Edits to a helical minibinder against a HEAT repeat domain-containing protein

The target, a HEAT repeat domain-containing protein, has the sequence: MSLVELIAQADARGLAASGLACSDRCVPLVYEDDDLLRPLWAHLADGSDWSESLEKARAALTTVDPGEDEAALLVRRMLEEAPAERSGEALREWADACSLAALQVHRLLDPATEDTAPAADAAEDRDGGTEETSSPLVAAELRRQTVVLELVAEHGANGLRRALDVSIEGRRVLQAVVSRRARSQG

The starting binder has the sequence: MTLREYVLQEAQKEYDAEKDILLKDNIKVFMSLIEHSDSEEDIIETYKDFMSQLKFKKAVDEWYANQ

Predicted complex (target, then binder):
Amino acid sequence: MSLVELIAQADARGLAASGLACSDRCVPLVYEDDDLLRPLWAHLADGSDWSESLEKARAALTTVDPGEDEAALLVRRMLEEAPAERSGEALREWADACSLAALQVHRLLDPATEDTAPAADAAEDRDGGTEETSSPLVAAELRRQTVVLELVAEHGANGLRRALDVSIEGRRVLQAVVSRRARSQG
Amino acid sequence: MTLREYVLQEAQKEYDAEKDILLKDNIKVFMSLIEHSDSEEDIIETYKDFMSQLKFKKAVDEWYANQ
């Protein structure tokens, strides 16, 4: 099943998990605290309301200037657009937007893009499947998004721990990419 | 043999031996970062940021999986 189909068919838990995971993987671009979104994962796990914790995370982000960096602005928007209610069409729209934004973040940070123009963009990568991507960084993100949605679709709440682990691992990969880029631009 | 060539050879061995598709993807990202590194210092720092943490995380995950 394609990533687009997985998002289209996901229930509220799957959509919230996907959007949260995409945002959480990208947090290092805009915030230094690894635990910024941790309360949201807890609320998703026990089914409780996440609106207060969401507002606290947004408030924490206002203490950091995003500047004009396109990747940082994409990440900030993902968190700003998160719905307080985990239901309805707004949740699906948010999860889909986060999928595209996270892919674009990974495309913007791709070392191949720094040296040569890529053969395809991130939107085409969702259509072409994971095996034919032009970039290892984008391909890894495509698979992470697919795995998170599959984990929750198959295991429900029991898949959330592994979905969090996938997001933690993906965040570390992206942090290594950012660190290398900062060294090469210095 | 350059440090870049050595590190890429070791990463390829890790990739070939790895069965977890997510970890295989991460090794490919590492190899791409090494291909685009500017210096031996950059290669060493990239390895520290990536492969040491990956190997440690894998060992911990395997311990929990075997309980």

The site is a helical surface of the target where hydrophobic residues, including P136, L137, V173 and A176, lie among charged ones such as R143, E169, R180 and R183. The binder meets it with its second and third helices. Residues numbered above 100 belong to the target, and all lower numbers to the binder. All structures and effects on binding described here are computed, and none is measured. Each design is made from, and compared with, the best one so far, called the template.

Predicted binding by the V29A design trails that of the template. V29, in the second helix, rests against P136, L137 and V173, whereas alanine no longer reaches P136. The salt bridge from D49 to R183 also disappears, and new contacts from N26 and F30 do not make up the difference. Alanine is probably too small to fill this hydrophobic patch.

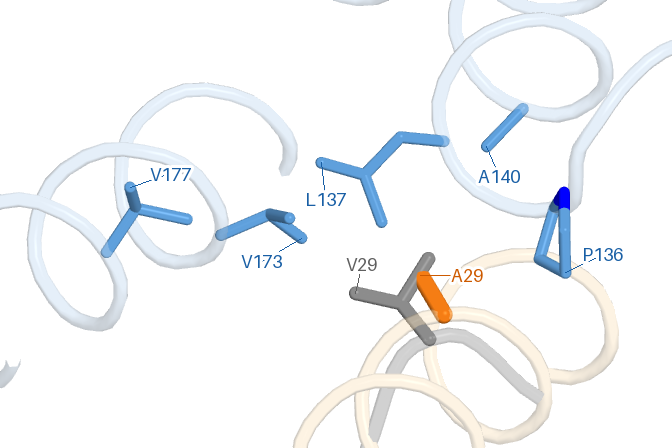
V29A near target P136, L137 and V173, with the old side chain in gray, the new one in orange and target residues in blue. Throughout, dashed lines are the polar contacts of just the one model drawn; the text counts only contacts that most of the models share.

Introducing L22H+L33S+D42S greatly decreases the predicted affinity. In the second helix, histidine at 22 keeps R143 and V147 but loses R144 and V166, while serine at 33 gives up P111 and V177. In the third, S42 trades a salt bridge with R183 for a hydrogen bond to S184. Replacing two interface leucines with polar residues is a likely cause, although the edits cannot be separated.

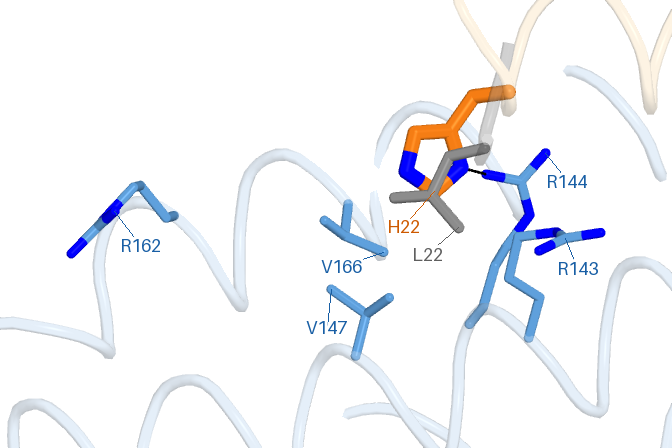
L22H near target R143, R144, V147 and V166.

Under D42S+D49E+A59G, modelled binding is better. All three edits lie in the third helix. S42 holds R183 by a hydrogen bond in place of a salt bridge, the longer E49 keeps its bridge to R183 while also reaching A176, and position 59 has no stable contact either way. Elsewhere, N26 bonds to R144, F30 meets A176, and D61 no longer sits near the like charge of E169. No one edit can take the credit, and all three enter the template.

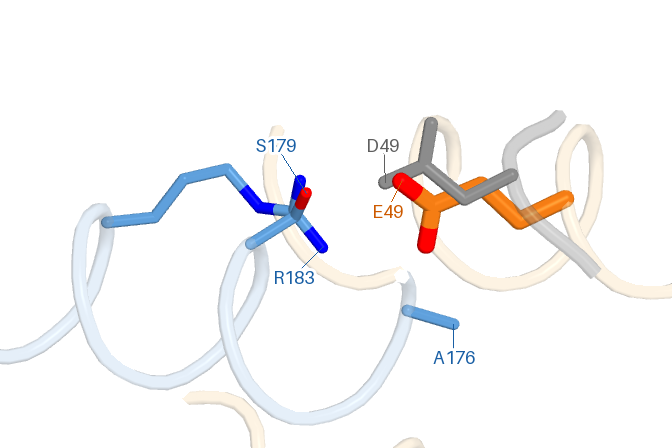
D49E near target A176, S179 and R183.

Predicted binding by the V29W design falls far below that of the template. The complex cannot be modelled reliably, so there are no new contacts to read. Since alanine also fares poorly, the space among P136, L137 and V173 seems to suit a side chain of about valine's size.

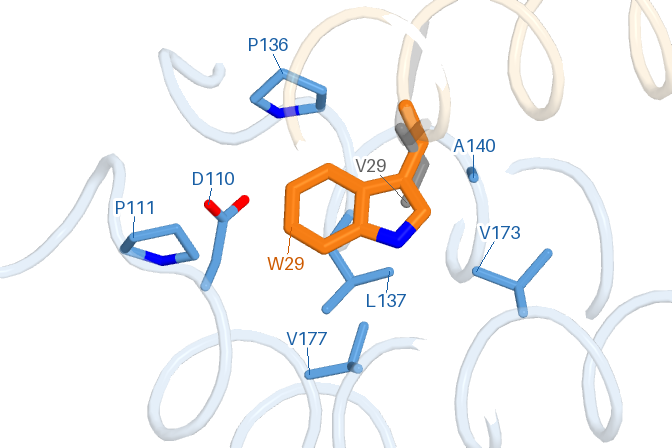
V29W near target P136, L137 and V173.

Introducing K28M+S42D+V60Y leaves the computed affinity about unchanged. Position 28 only grazes P136 with either side chain. D42 forms salt bridges with R180 and R183, and Y60 adds hydrogen bonds to R161 and D165, but E49 loses A176 and R183, and F56 loses R172. The gains and losses may cancel, and the template keeps its sequence.

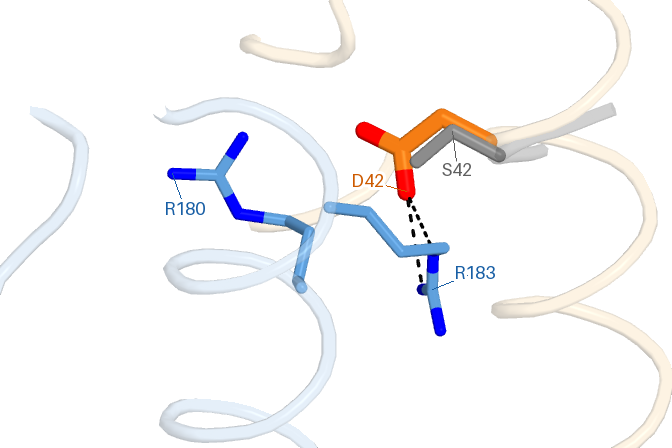
S42D near target R180 and R183.

Under L22I+D38E+E45D, predicted binding is worse. Isoleucine at 22 loses R144 and V166, just as histidine does, which suggests that shape matters here as well as hydrophobicity. In the loop between the two binding helices, E38 lacks the contact that aspartate makes with S184. D45 still lies against R183, but E49 loses both that arginine and A176.

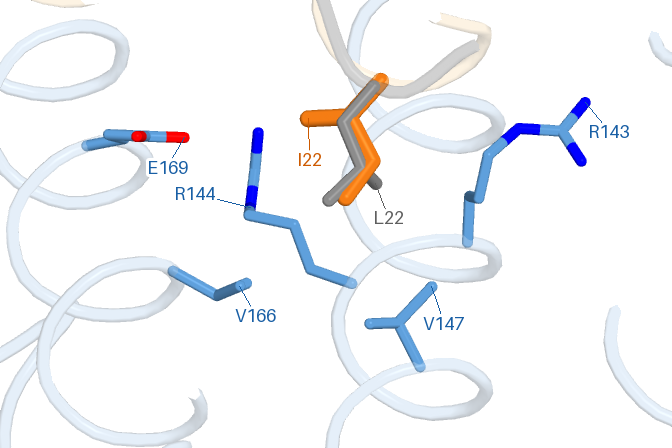
L22I near target R143, R144, V147 and V166.

Computed binding by the L22F+E49L design is far weaker than that of the template. Phenylalanine touches the same residues as L22, and leucine at 49 keeps A176 but cannot form a salt bridge with R183. That lost bridge is an incomplete explanation, since it also vanishes under K28M+S42D+V60Y at no net cost. The rigid ring may fit poorly at 22, but the contacts do not settle the matter.

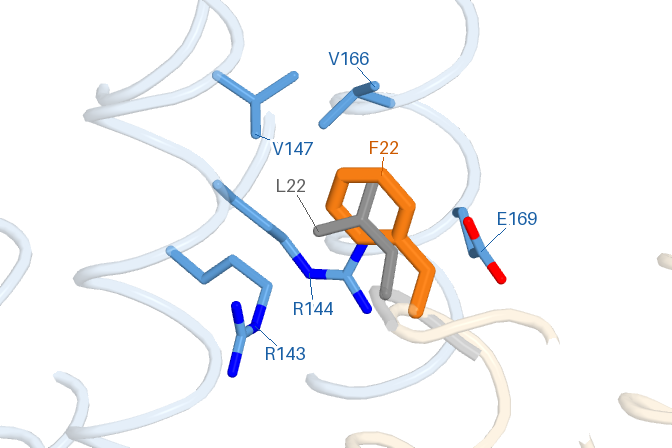
L22F near target R143, R144, V147 and V166.

Introducing V7I makes essentially no difference to the predicted affinity. This position lies in the first helix, where neither valine nor the slightly larger isoleucine makes a stable contact with the target. The edit is not retained.

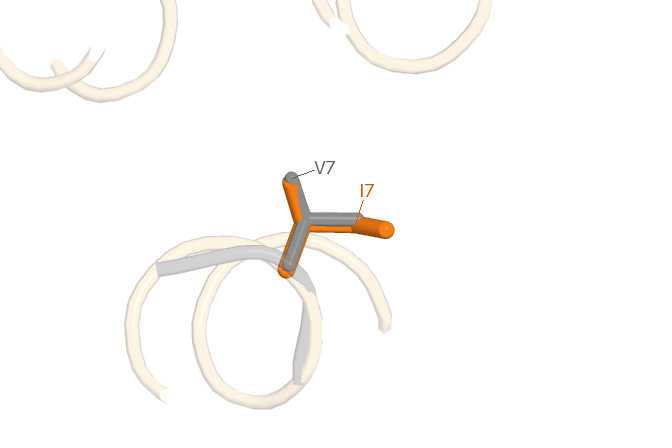
V7I, with no target residue close enough to be drawn.

Under Y6V, modelled binding improves. Position 6 is also in the first helix, and neither side chain has a lasting contact with the target. The only new contact is between W63 and R161. Removing the large ring may let the binder's helices settle differently, but the contacts offer little explanation. Y6V joins the template.

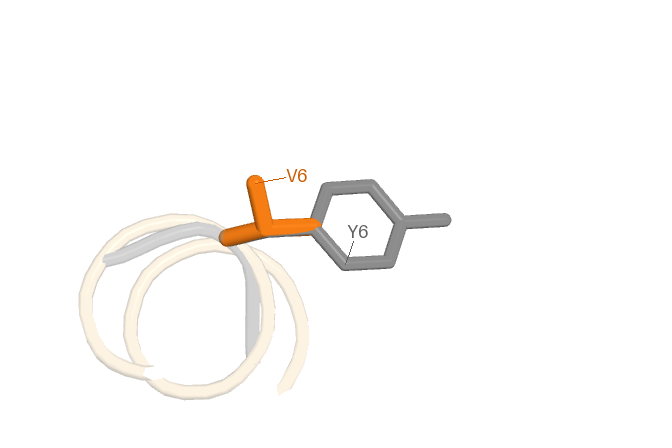
Y6V, with no target residue close enough to be drawn.

Predicted binding by the H36T+E45Y+S52V design trails that of the template by a wide margin. H36, at the end of the second helix, lies against P111 and A112, whereas threonine only hydrogen-bonds to R180. Y45 stays against R183, but valine at 52 has no hydroxyl and loses the serine's bonding to R172. S42 loses its bond to R183 as well. New hydrogen bonds from L33 and S37 to R180 apparently cannot offset these losses.

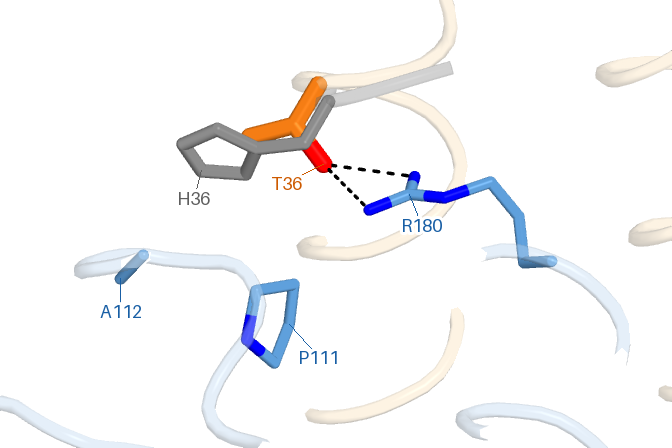
H36T near target P111, A112 and R180.

Introducing F56I+Y64N decreases the computed affinity. In the third helix, the ring of F56 covers I168, E169 and R172, while Y64 rests on R162 and hydrogen-bonds to its backbone and to D165. The smaller replacements merely brush R172 and D165, respectively. This part of the target appears to favor large rings that can lie along its long side chains.

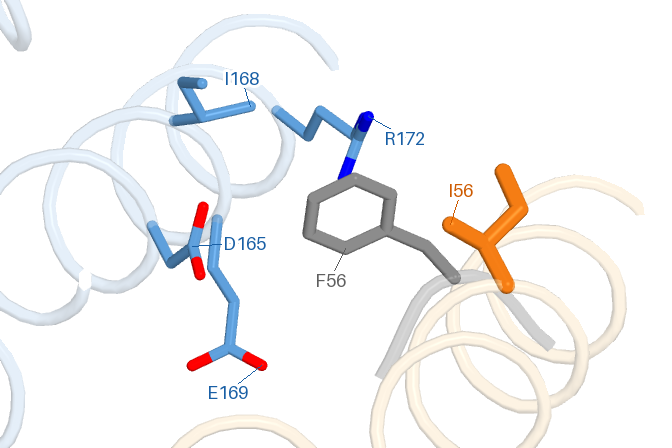
F56I near target I168, E169 and R172.

Under V29K+E49D+Y64K, predicted binding is much worse. No dependable structure of the complex emerges. Lysine at 29 would place a charge in the hydrophobic patch, and lysine at 64 would put a positive group beside R162 in place of the ring. Either could be responsible, while the aspartate at 49 merely restores the starting residue.

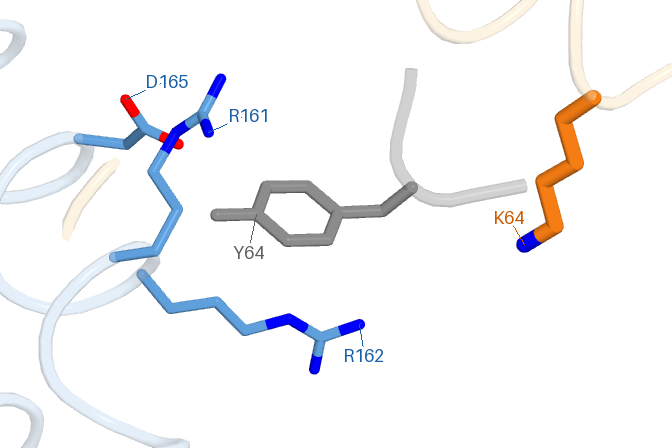
Y64K laid onto the template's pose, near target R161, R162 and D165.

Predicted binding by the D25H+Q53L design surpasses that of the template. In the second helix, histidine gives up the salt bridge from D25 to R143, but stays against A140 and R143, extends to A139 and hydrogen-bonds to E131. In the third, leucine replaces the hydrogen bonds from Q53 to E169 and R172 with packing against both residues and V173. Broader packing plausibly outweighs the lost polar contacts, which include the bridge from E49 to R183. Both edits pass into the template, with their separate contributions unknown.

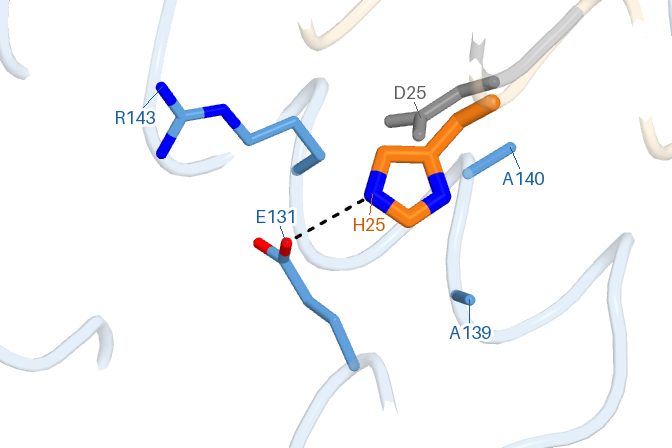
D25H near target E131, A139, A140 and R143.

Introducing F30Y leaves the modelled affinity much as it is. Either ring, projecting from the second helix, lies against V173 and A176, and the added hydroxyl finds no partner on the target. E49 regains its salt bridge with R183 without evident benefit. The template retains F30.

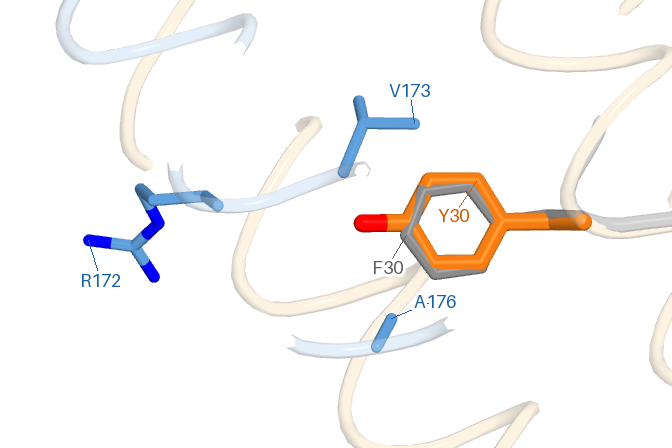
F30Y near target R172, V173 and A176.

Under E49D+Y64W, predicted binding is essentially unaffected. Aspartate touches A176 as glutamate does. Tryptophan loses the hydrogen bond to the backbone of R162, but still rests on that residue, bonds to D165 and also reaches R161. A large aromatic side chain with a hydrogen-bond donor seems sufficient at 64. Neither edit is carried forward.

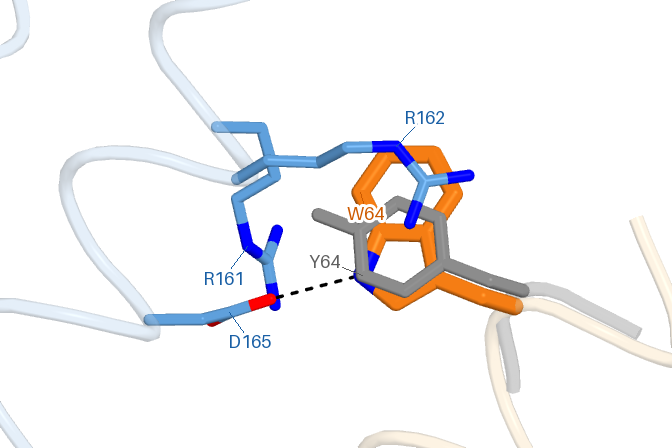
Y64W near target R161, R162 and D165.

Computed binding by the N26W+S37D+T46E design falls well short of that of the template. N26, in the second helix, hydrogen-bonds to R144 and E169, whereas tryptophan keeps only the contact with V173, and nearby F30 loses A176. Loop position 37 skims R180 before and after, and E46 turns a hydrogen bond with R183 into a salt bridge. Exchanging a small polar residue for a bulky ring at 26 is the most plausible cause, though it is not tested alone.

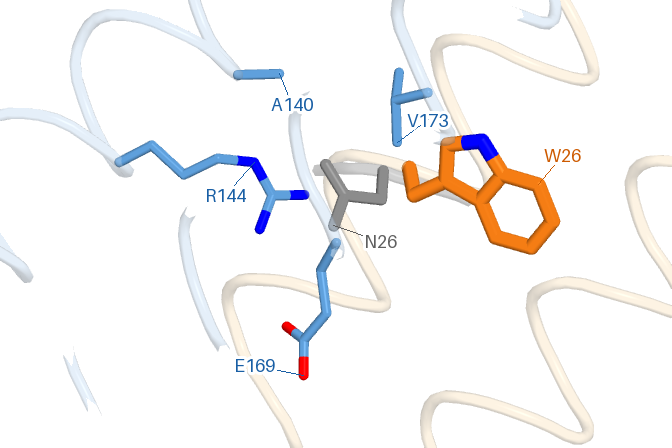
N26W near target R144, E169 and V173.

Introducing H36A+F56T lowers the predicted affinity. Alanine keeps R180 but, like threonine at 36, loses P111 and A112, and L33 also slips from P111. T56 offers a hydrogen bond to R172 in place of the ring's broad contact with I168, E169 and R172. The lost packing probably counts for more than this bond and a new salt bridge from E49 to R172.

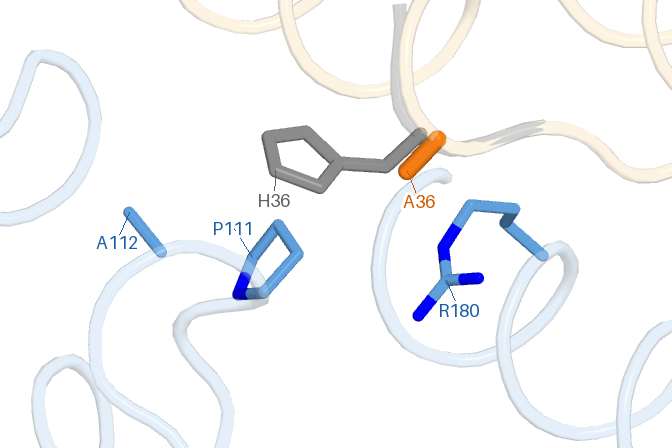
H36A near target P111, A112 and R180.

The best design overall carries Y6V+D25H+D42S+D49E+Q53L+A59G. It is predicted to bind far better than the starting binder, and its interface is modelled with confidence.

Its sequence is: MTLREVVLQEAQKEYDAEKDILLKHNIKVFMSLIEHSDSEESIIETYKEFMSLLKFKKGVDEWYANQ

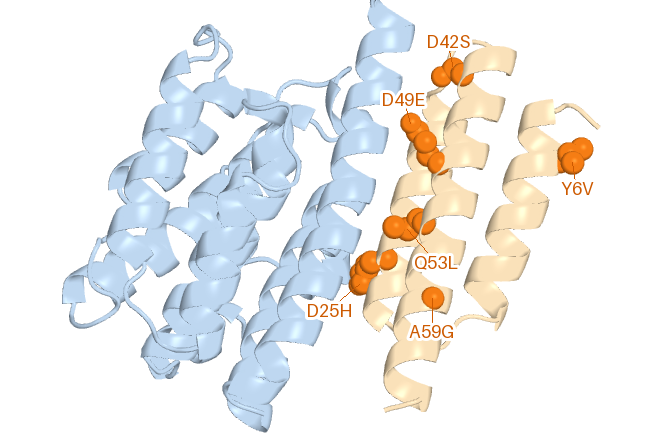
The final complex, with the target in pale blue, the binder in pale orange and the side chains that differ from the start as orange spheres.

The predictions favor a binder whose hydrophobic side chains match the target closely in size: valine at 29 against P136, L137 and V173, leucine at 22 and 33, and phenylalanine or tyrosine at 30. They also favor histidine at 25 together with leucine at 53, histidine at 36 over P111 and A112, phenylalanine at 56, and tyrosine or tryptophan at 64. Small polar residues appear suited to 26, between R144 and E169, and to 52, beside R172. Near R183, either serine or aspartate at 42 and either acidic residue at 49 seem acceptable, and extra salt bridges bring no consistent gain. Away from the interface, valine is preferred to tyrosine at 6. The clearest thing to avoid is a much smaller or larger residue at 29. Evidence from combined edits also argues against a charge there, against replacing L22 or L33, against bulk at 26, and against removing the rings at 36, 56 and 64.